# A minibinder against a bacterial acyl-CoA thioesterase

The target was an acyl-CoA thioesterase from the Terrabacteria group, possibly a single domain of the full protein.

Target sequence: MVQLVFPSDTNQYGVLFGGIAIAWMDQAAYVCAARWCRRKAVTAHIDAVDFRRSVPVGATVELIARLMSTGRTSMRMEVEMWAEVLDAEEGPYQVVRGEFVMVALGDDNRPTPVPPFPPQDHSSTTKSNSR

Starting 71-residue binder: SFALSSGKLSDEEFKQMVREFLLKKGGNWTVTLSPDPKEVRMKRLISEDDIGLKSKPSPVIIKFEDDEEEQ

A model of the two together, with the target as the first chain:
Amino acid sequence: MVQLVFPSDTNQYGVLFGGIAIAWMDQAAYVCAARWCRRKAVTAHIDAVDFRRSVPVGATVELIARLMSTGRTSMRMEVEMWAEVLDAEEGPYQVVRGEFVMVALGDDNRPTPVPPFPPQDHSSTTKSNSR
Amino acid sequence: SFALSSGKLSDEEFKQMVREFLLKKGGNWTVTLSPDPKEVRMKRLISEDDIGLKSKPSPVIIKFEDDEEEQ
């Protein structure tokens, strides 16, 4: 395993640790997935996490989760975290982003189909998968 | 099956599930369900507990002057 450490990391201040940020992003992904499919969901994959800046005490953070695509039972979300320091001249800035794949669970706790996104009313799917 | 049909949540049931989920994870979030059904926003104020500068206070009875002090 290779680790890269940059001197500009401000872990002492912005110790909203990456693990905590990821946990919050996972929660946003869950809410987004549950809204889309109206069922509980579980996280299957997390990838493309890209930490950019730290978050100080007193800042407000906003997580934005957005469904990007679906498989049969899965939903891929992009999640961004933004921070804004009140009374500062700088507006909101991006802290981290990542991609989360959530799988919908039915009442038997097995994967269950989700509504497709994008919807199938586009021409590229006119052939309908026959079924 | 029949259970799958009855398993989908109404809007209010969905919001209640989310509320319980987020509270169980220990966070105070303001959740915005934007008009775009594929997007959700969650907002929170960052405190010292969130960045590990001091342990989370449990119940407020930490009026430390209470004394178990010890000395």

The site comprised a target helix bearing Trp24, Gln27, Val31 and Arg35, a strand running from Gly58 to Leu67, and nearby loops. The binder paired its second strand with the target strand and laid its first helix against the target helix. All structures and binding outcomes here were estimated by computation, and none was measured.

## Both ends of the paired strand

In trial 1, our model estimated that Lys38Arg boosted binding. Like the lysine, this binder loop arginine touched target Trp36, Leu67 and Phe117 and made a backbone hydrogen bond with Leu67. It no longer held its positive charge close to target Arg66, which may have eased repulsion. Binder Lys8 also gained contact with the target's own Arg38. This variant became the current lead.

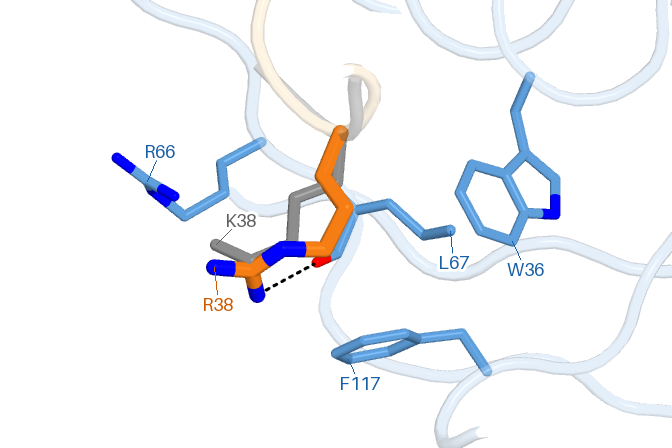
Lys38Arg beside target Trp36, Arg66, Leu67 and Phe117, with the old side chain gray, the new one orange and target residues blue. Here and below, any dashes link polar atoms that lie close in one sampled model; the text goes by what most predictions agree on, which may be fewer bonds.

In trial 2, Ser6Gly/Lys15Arg/Phe21Tyr/Ile46Val seemed to help predicted binding. Binder Gly6 and Arg15 made no lasting contact, and Tyr21 kept the phenylalanine's place against target Gln27 and Tyr30. The smaller Val46 gave up packing against target Val55 and Ala59 but retained Trp24, Val57, Val61 and its backbone bonds. The contacts did not explain the gain, and all four changes entered the current lead together.

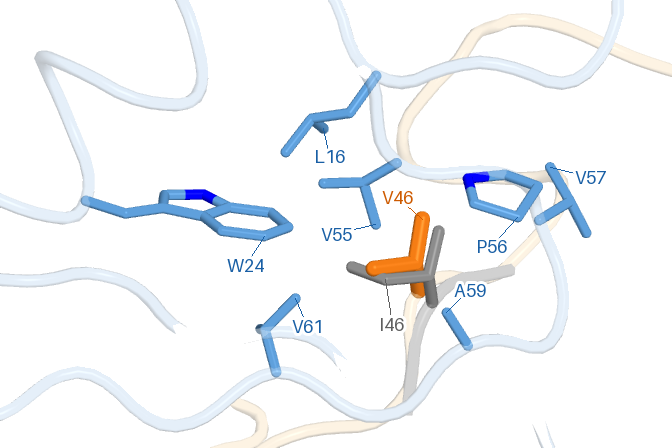
Ile46Val among target Leu16, Trp24, Val55, Val57, Ala59 and Val61.

In trial 3, the computed verdict on Phe2Leu/Leu4Phe/Asp11Glu/Lys43Arg was binding unaffected. Binder Phe4 reached target Asp107 and Glu11 formed a salt bridge with target Arg38, while Leu2 stayed clear. On the strand, binder Arg43 kept target Glu62 but lost Thr60. The added contacts brought no net benefit, and the set was not kept.

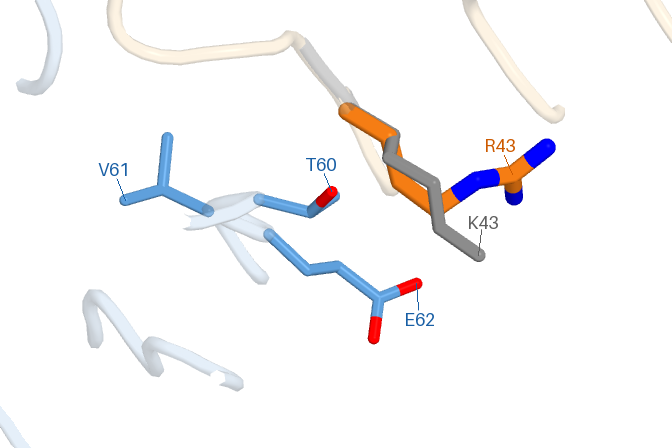
Lys43Arg beside target Thr60, Val61 and Glu62.

## The loop before the strand

In trial 4, predicted affinity for the Pro37Gly variant went down. Either residue only grazed target Arg35 and Trp36. However, binder Asp36 and Glu39 lost their backbone hydrogen bonds to target Arg35, and binder Arg38 stopped packing against target Leu67. The rigid proline, which was retained, probably held its neighbours in position.

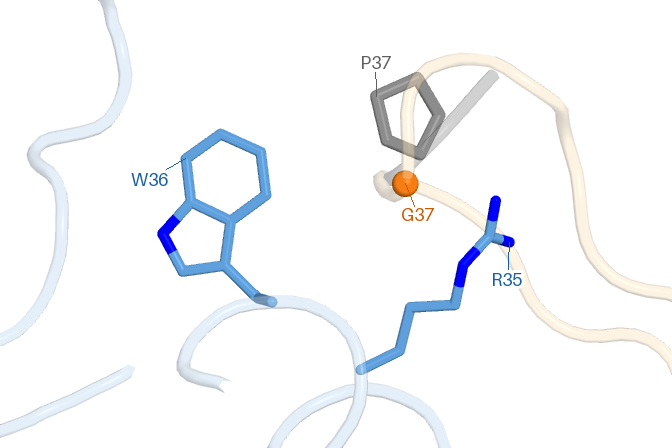
Pro37Gly near target Arg35 and Trp36.

## Facing the target helix

In trial 5, the model estimated that Lys25Arg did not change binding. Both long, positive side chains reached from the binder helix to target Gln27, apparently serving equally well. The current lead kept lysine.

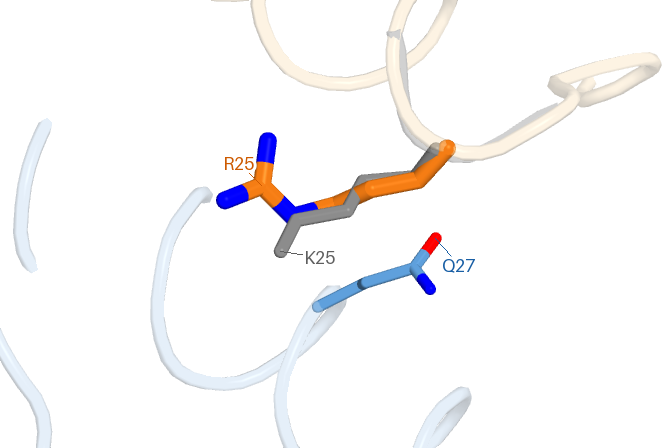
Lys25Arg against target Gln27.

In trial 6, Met17Phe/Leu22Trp/Val40Ala/Arg44Lys appeared to hurt predicted binding badly and was dropped. Binder Phe17 added contacts with target Tyr30 and Ala34, and Lys44 still touched target Trp24. But binder Trp22 lost target Val31, Ala40 lost target Arg35, and binder Tyr21 and Trp29 lost their packing and hydrogen bond, respectively, with target Gln27. Bulkier helix residues and a smaller strand residue may have spoiled the fit around the target helix.

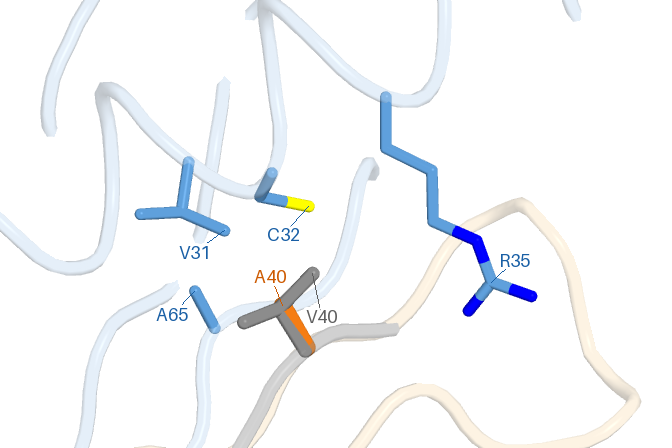
Val40Ala beside target Val31, Cys32, Arg35 and Ala65.

In trial 7, the modelled result for Phe2Ser/Tyr21Leu/Trp29Tyr/Leu33Phe was much poorer binding, and it was discarded. On the binder's first strand, Tyr29 still hydrogen-bonded to target Gln27 but no longer covered Trp24 and Leu63. Binder Leu21 lost target Gln27, Phe33 kept target Arg35, and Ser2 made no contact. Shrinking two aromatic side chains plausibly left target surface uncovered, though neither change was tested alone.

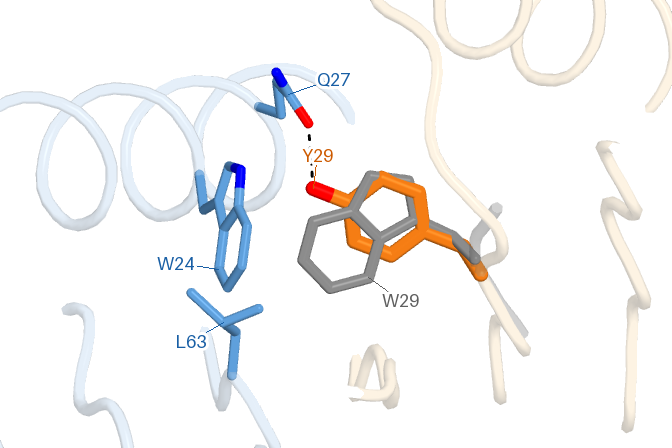
Trp29Tyr with target Trp24, Gln27 and Leu63.

In trial 8, predicted affinity for Tyr21Asn/Ser34Tyr/Pro35Glu/Leu53Lys fell sharply, so the current lead stood. Binder Asn21 touched target Tyr30 but not Gln27, just as leucine had. Binder Tyr34 and Glu35 kept their predecessors' contacts with target Arg35, and Lys53 lost a faint one with target Tyr13. This again suggested, without isolating it, that position 21 needed a ring to span both target residues.

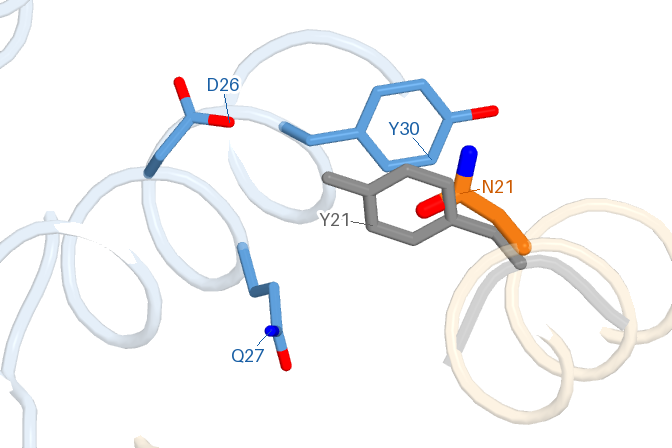
Tyr21Asn near target Asp26, Gln27 and Tyr30.

## Along the paired strand

In trial 9, our model estimated that Leu4Lys/Met42Trp/Asp50Val/Leu53Asn greatly diminished binding, and it was rejected. Binder Trp42 traded target Val31 for Leu63, and binder Trp29 lost its hydrogen bond to target Gln27. Binder Val50 still touched target Trp24, while Lys4 and Asn53 stayed off the target. The rigid indole may have fitted less well than flexible methionine, although the other changes could have contributed.

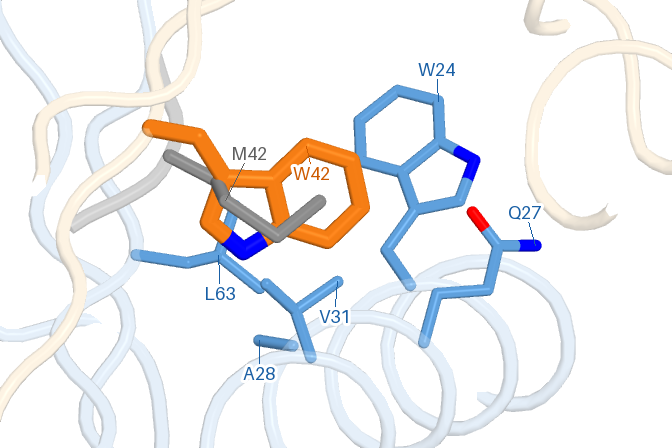
Met42Trp among target Trp24, Gln27, Ala28, Val31 and Leu63.

In trial 10, Arg44Glu looked harmful to predicted binding and was not adopted. The backbone bond to target Val61 survived, but the side chain left target Trp24, and binder Lys43 lost target Glu62. A long, positive side chain can lie favorably across an indole ring, which the shorter, negative glutamate presumably could not.

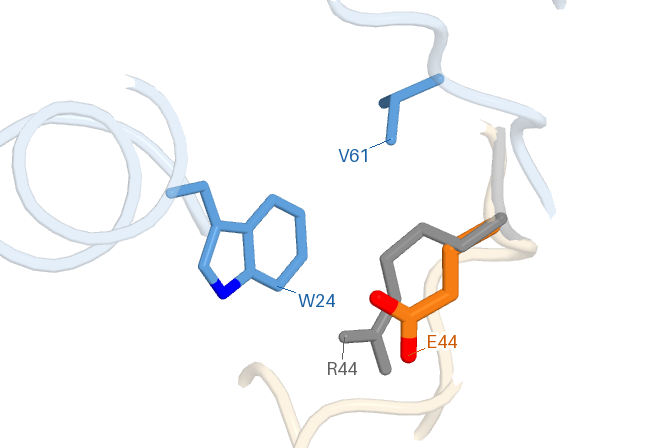
Arg44Glu beside target Trp24 and Val61.

In trial 11, the computed verdict on Lys8Arg/Pro35Ile/Val40Ile/Leu45Glu was essentially unaltered binding. Binder Ile40 kept target Val31 and Cys32 and exchanged Arg35 for packing against Ala28 and Ala65, suggesting room for a slightly larger branched residue. Binder Arg8 added a hydrogen bond to the backbone of target Cys37, while Ile35 and Glu45 left their contacts as they were. None was carried forward.

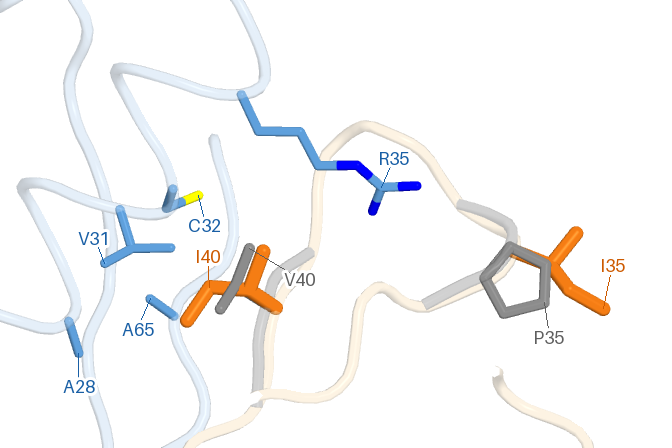
Val40Ile and Pro35Ile with target Ala28, Val31, Cys32, Arg35 and Ala65.

## Loops and their neighbours

In trial 12, predicted affinity for the Ser10Thr variant stayed about the same. This binder loop position only brushed target Arg38, so the added methyl probably had little to act on. Serine remained.

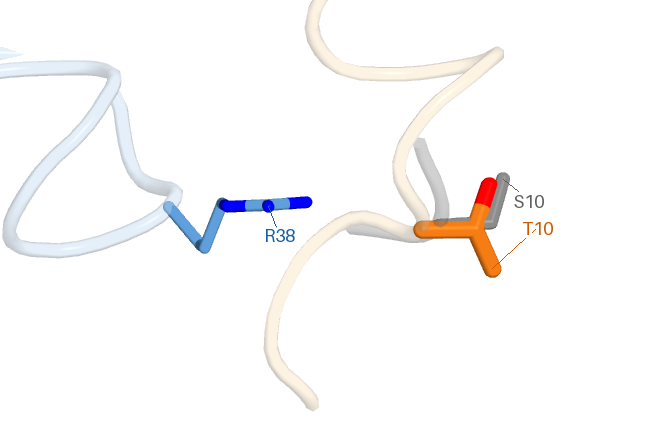
Ser10Thr near target Arg38.

In trial 13, the model estimated that Phe14Met/Arg38Leu/Arg44Ser/Leu45Lys diminished binding, and it was set aside. Binder Met14 and Lys45 preserved the old contacts. Binder Leu38 still packed against target Trp36, Leu67 and Phe117 but lost the backbone bond to Leu67. Binder Ser44, like glutamate earlier, lost target Trp24. Either loss could have mattered.

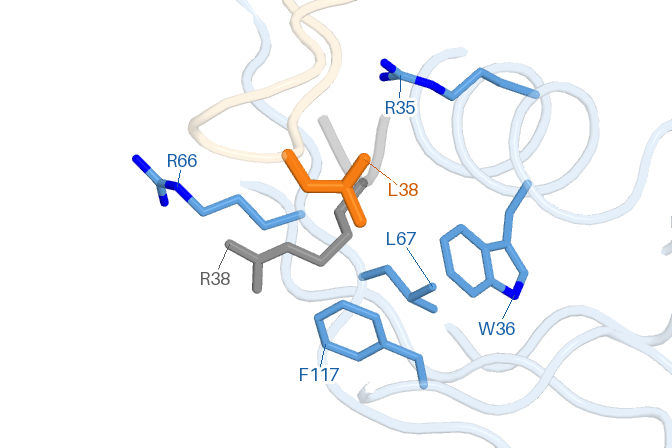
Arg38Leu among target Arg35, Trp36, Arg66, Leu67 and Phe117.

In trial 14, Glu68Asp seemed binding-neutral in the model and was not kept. Neither acid in the binder's tail made a lasting contact with the target.

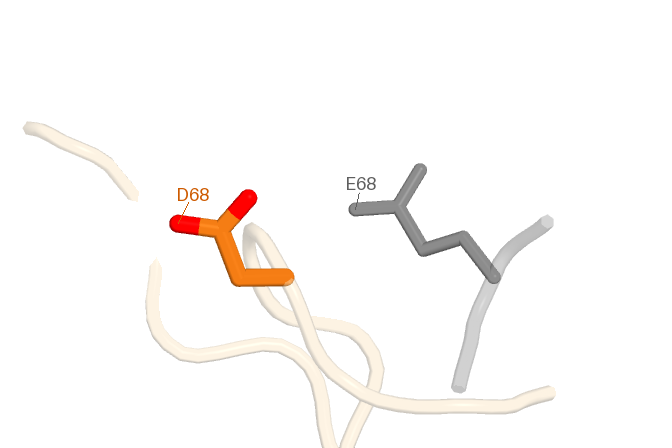
Glu68Asp, with the old binder laid onto the new pose and no target residue close enough to draw.

## Hydrophobic positions on the strand

In trial 15, the modelled result for Ala3Gln/Pro37Val/Val40Met/Val46Leu was poorer binding, leaving the current lead in place. Binder Leu46 gained target Leu16, Val55 and Pro56 but lost Val61. Binder Met40 lost target Arg35, Val37 pressed closer to target Arg35 and Trp36, and Gln3 made no contact. Removing the proline and two beta-branched residues, which favor strands, may have outweighed the new packing.

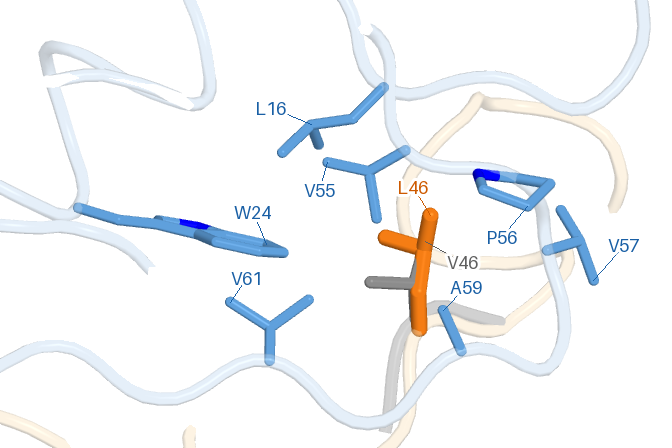
Val46Leu among target Leu16, Trp24, Val55, Pro56, Val57 and Val61.

In trial 16, predicted affinity for Leu9His/Phe14Tyr/Val40Met/Ser47Gly went down, and it was not kept. Binder Tyr14 gained a hydrogen bond to the backbone of target Val31 but lost target Arg38. Binder His9, Met40 and Gly47 retained the previous contacts, so the interface offered no clear explanation.

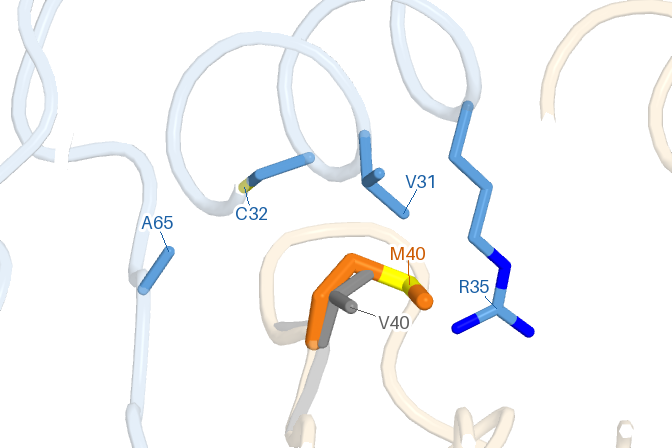
Val40Met beside target Val31, Cys32, Arg35 and Ala65.

## What the target wants

The best design came from trial 2 and carried Ser6Gly/Lys15Arg/Phe21Tyr/Lys38Arg/Ile46Val. It was predicted to bind far better than the start, with a confidently modelled interface.

Final sequence: SFALSGGKLSDEEFRQMVREYLLKKGGNWTVTLSPDPREVRMKRLVSEDDIGLKSKPSPVIIKFEDDEEEQ

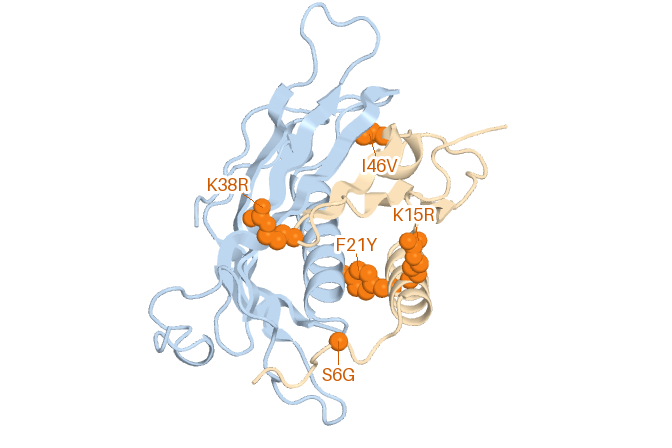
The final complex, with the target pale blue, the binder pale orange and side chains that differ from the start as orange spheres.

The predictions favored a binder that paired its backbone with target Gly58 to Leu67 while covering the adjacent helix. Single changes gave the firmest guidance: binder Arg38 against target Trp36, Leu67 and Phe117, Pro37 to brace that loop, and Arg44 across target Trp24. Glycine at 37 and glutamate at 44 were disfavored, whereas conservative swaps at binder positions 10, 25 and 68 made little difference.

Combined changes pointed more tentatively to valine or isoleucine at binder position 40, against target Val31 and Cys32, flexible methionine at 42, and compact valine at 46. They also favored an aromatic ring at binder position 21, spanning target Gln27 and Tyr30, and tryptophan at 29, covering target Trp24 and Leu63. They argued against shrinking those rings, putting tryptophan at 22 or 42, using alanine or methionine at 40, or assuming that extra contacts alone would raise predicted affinity.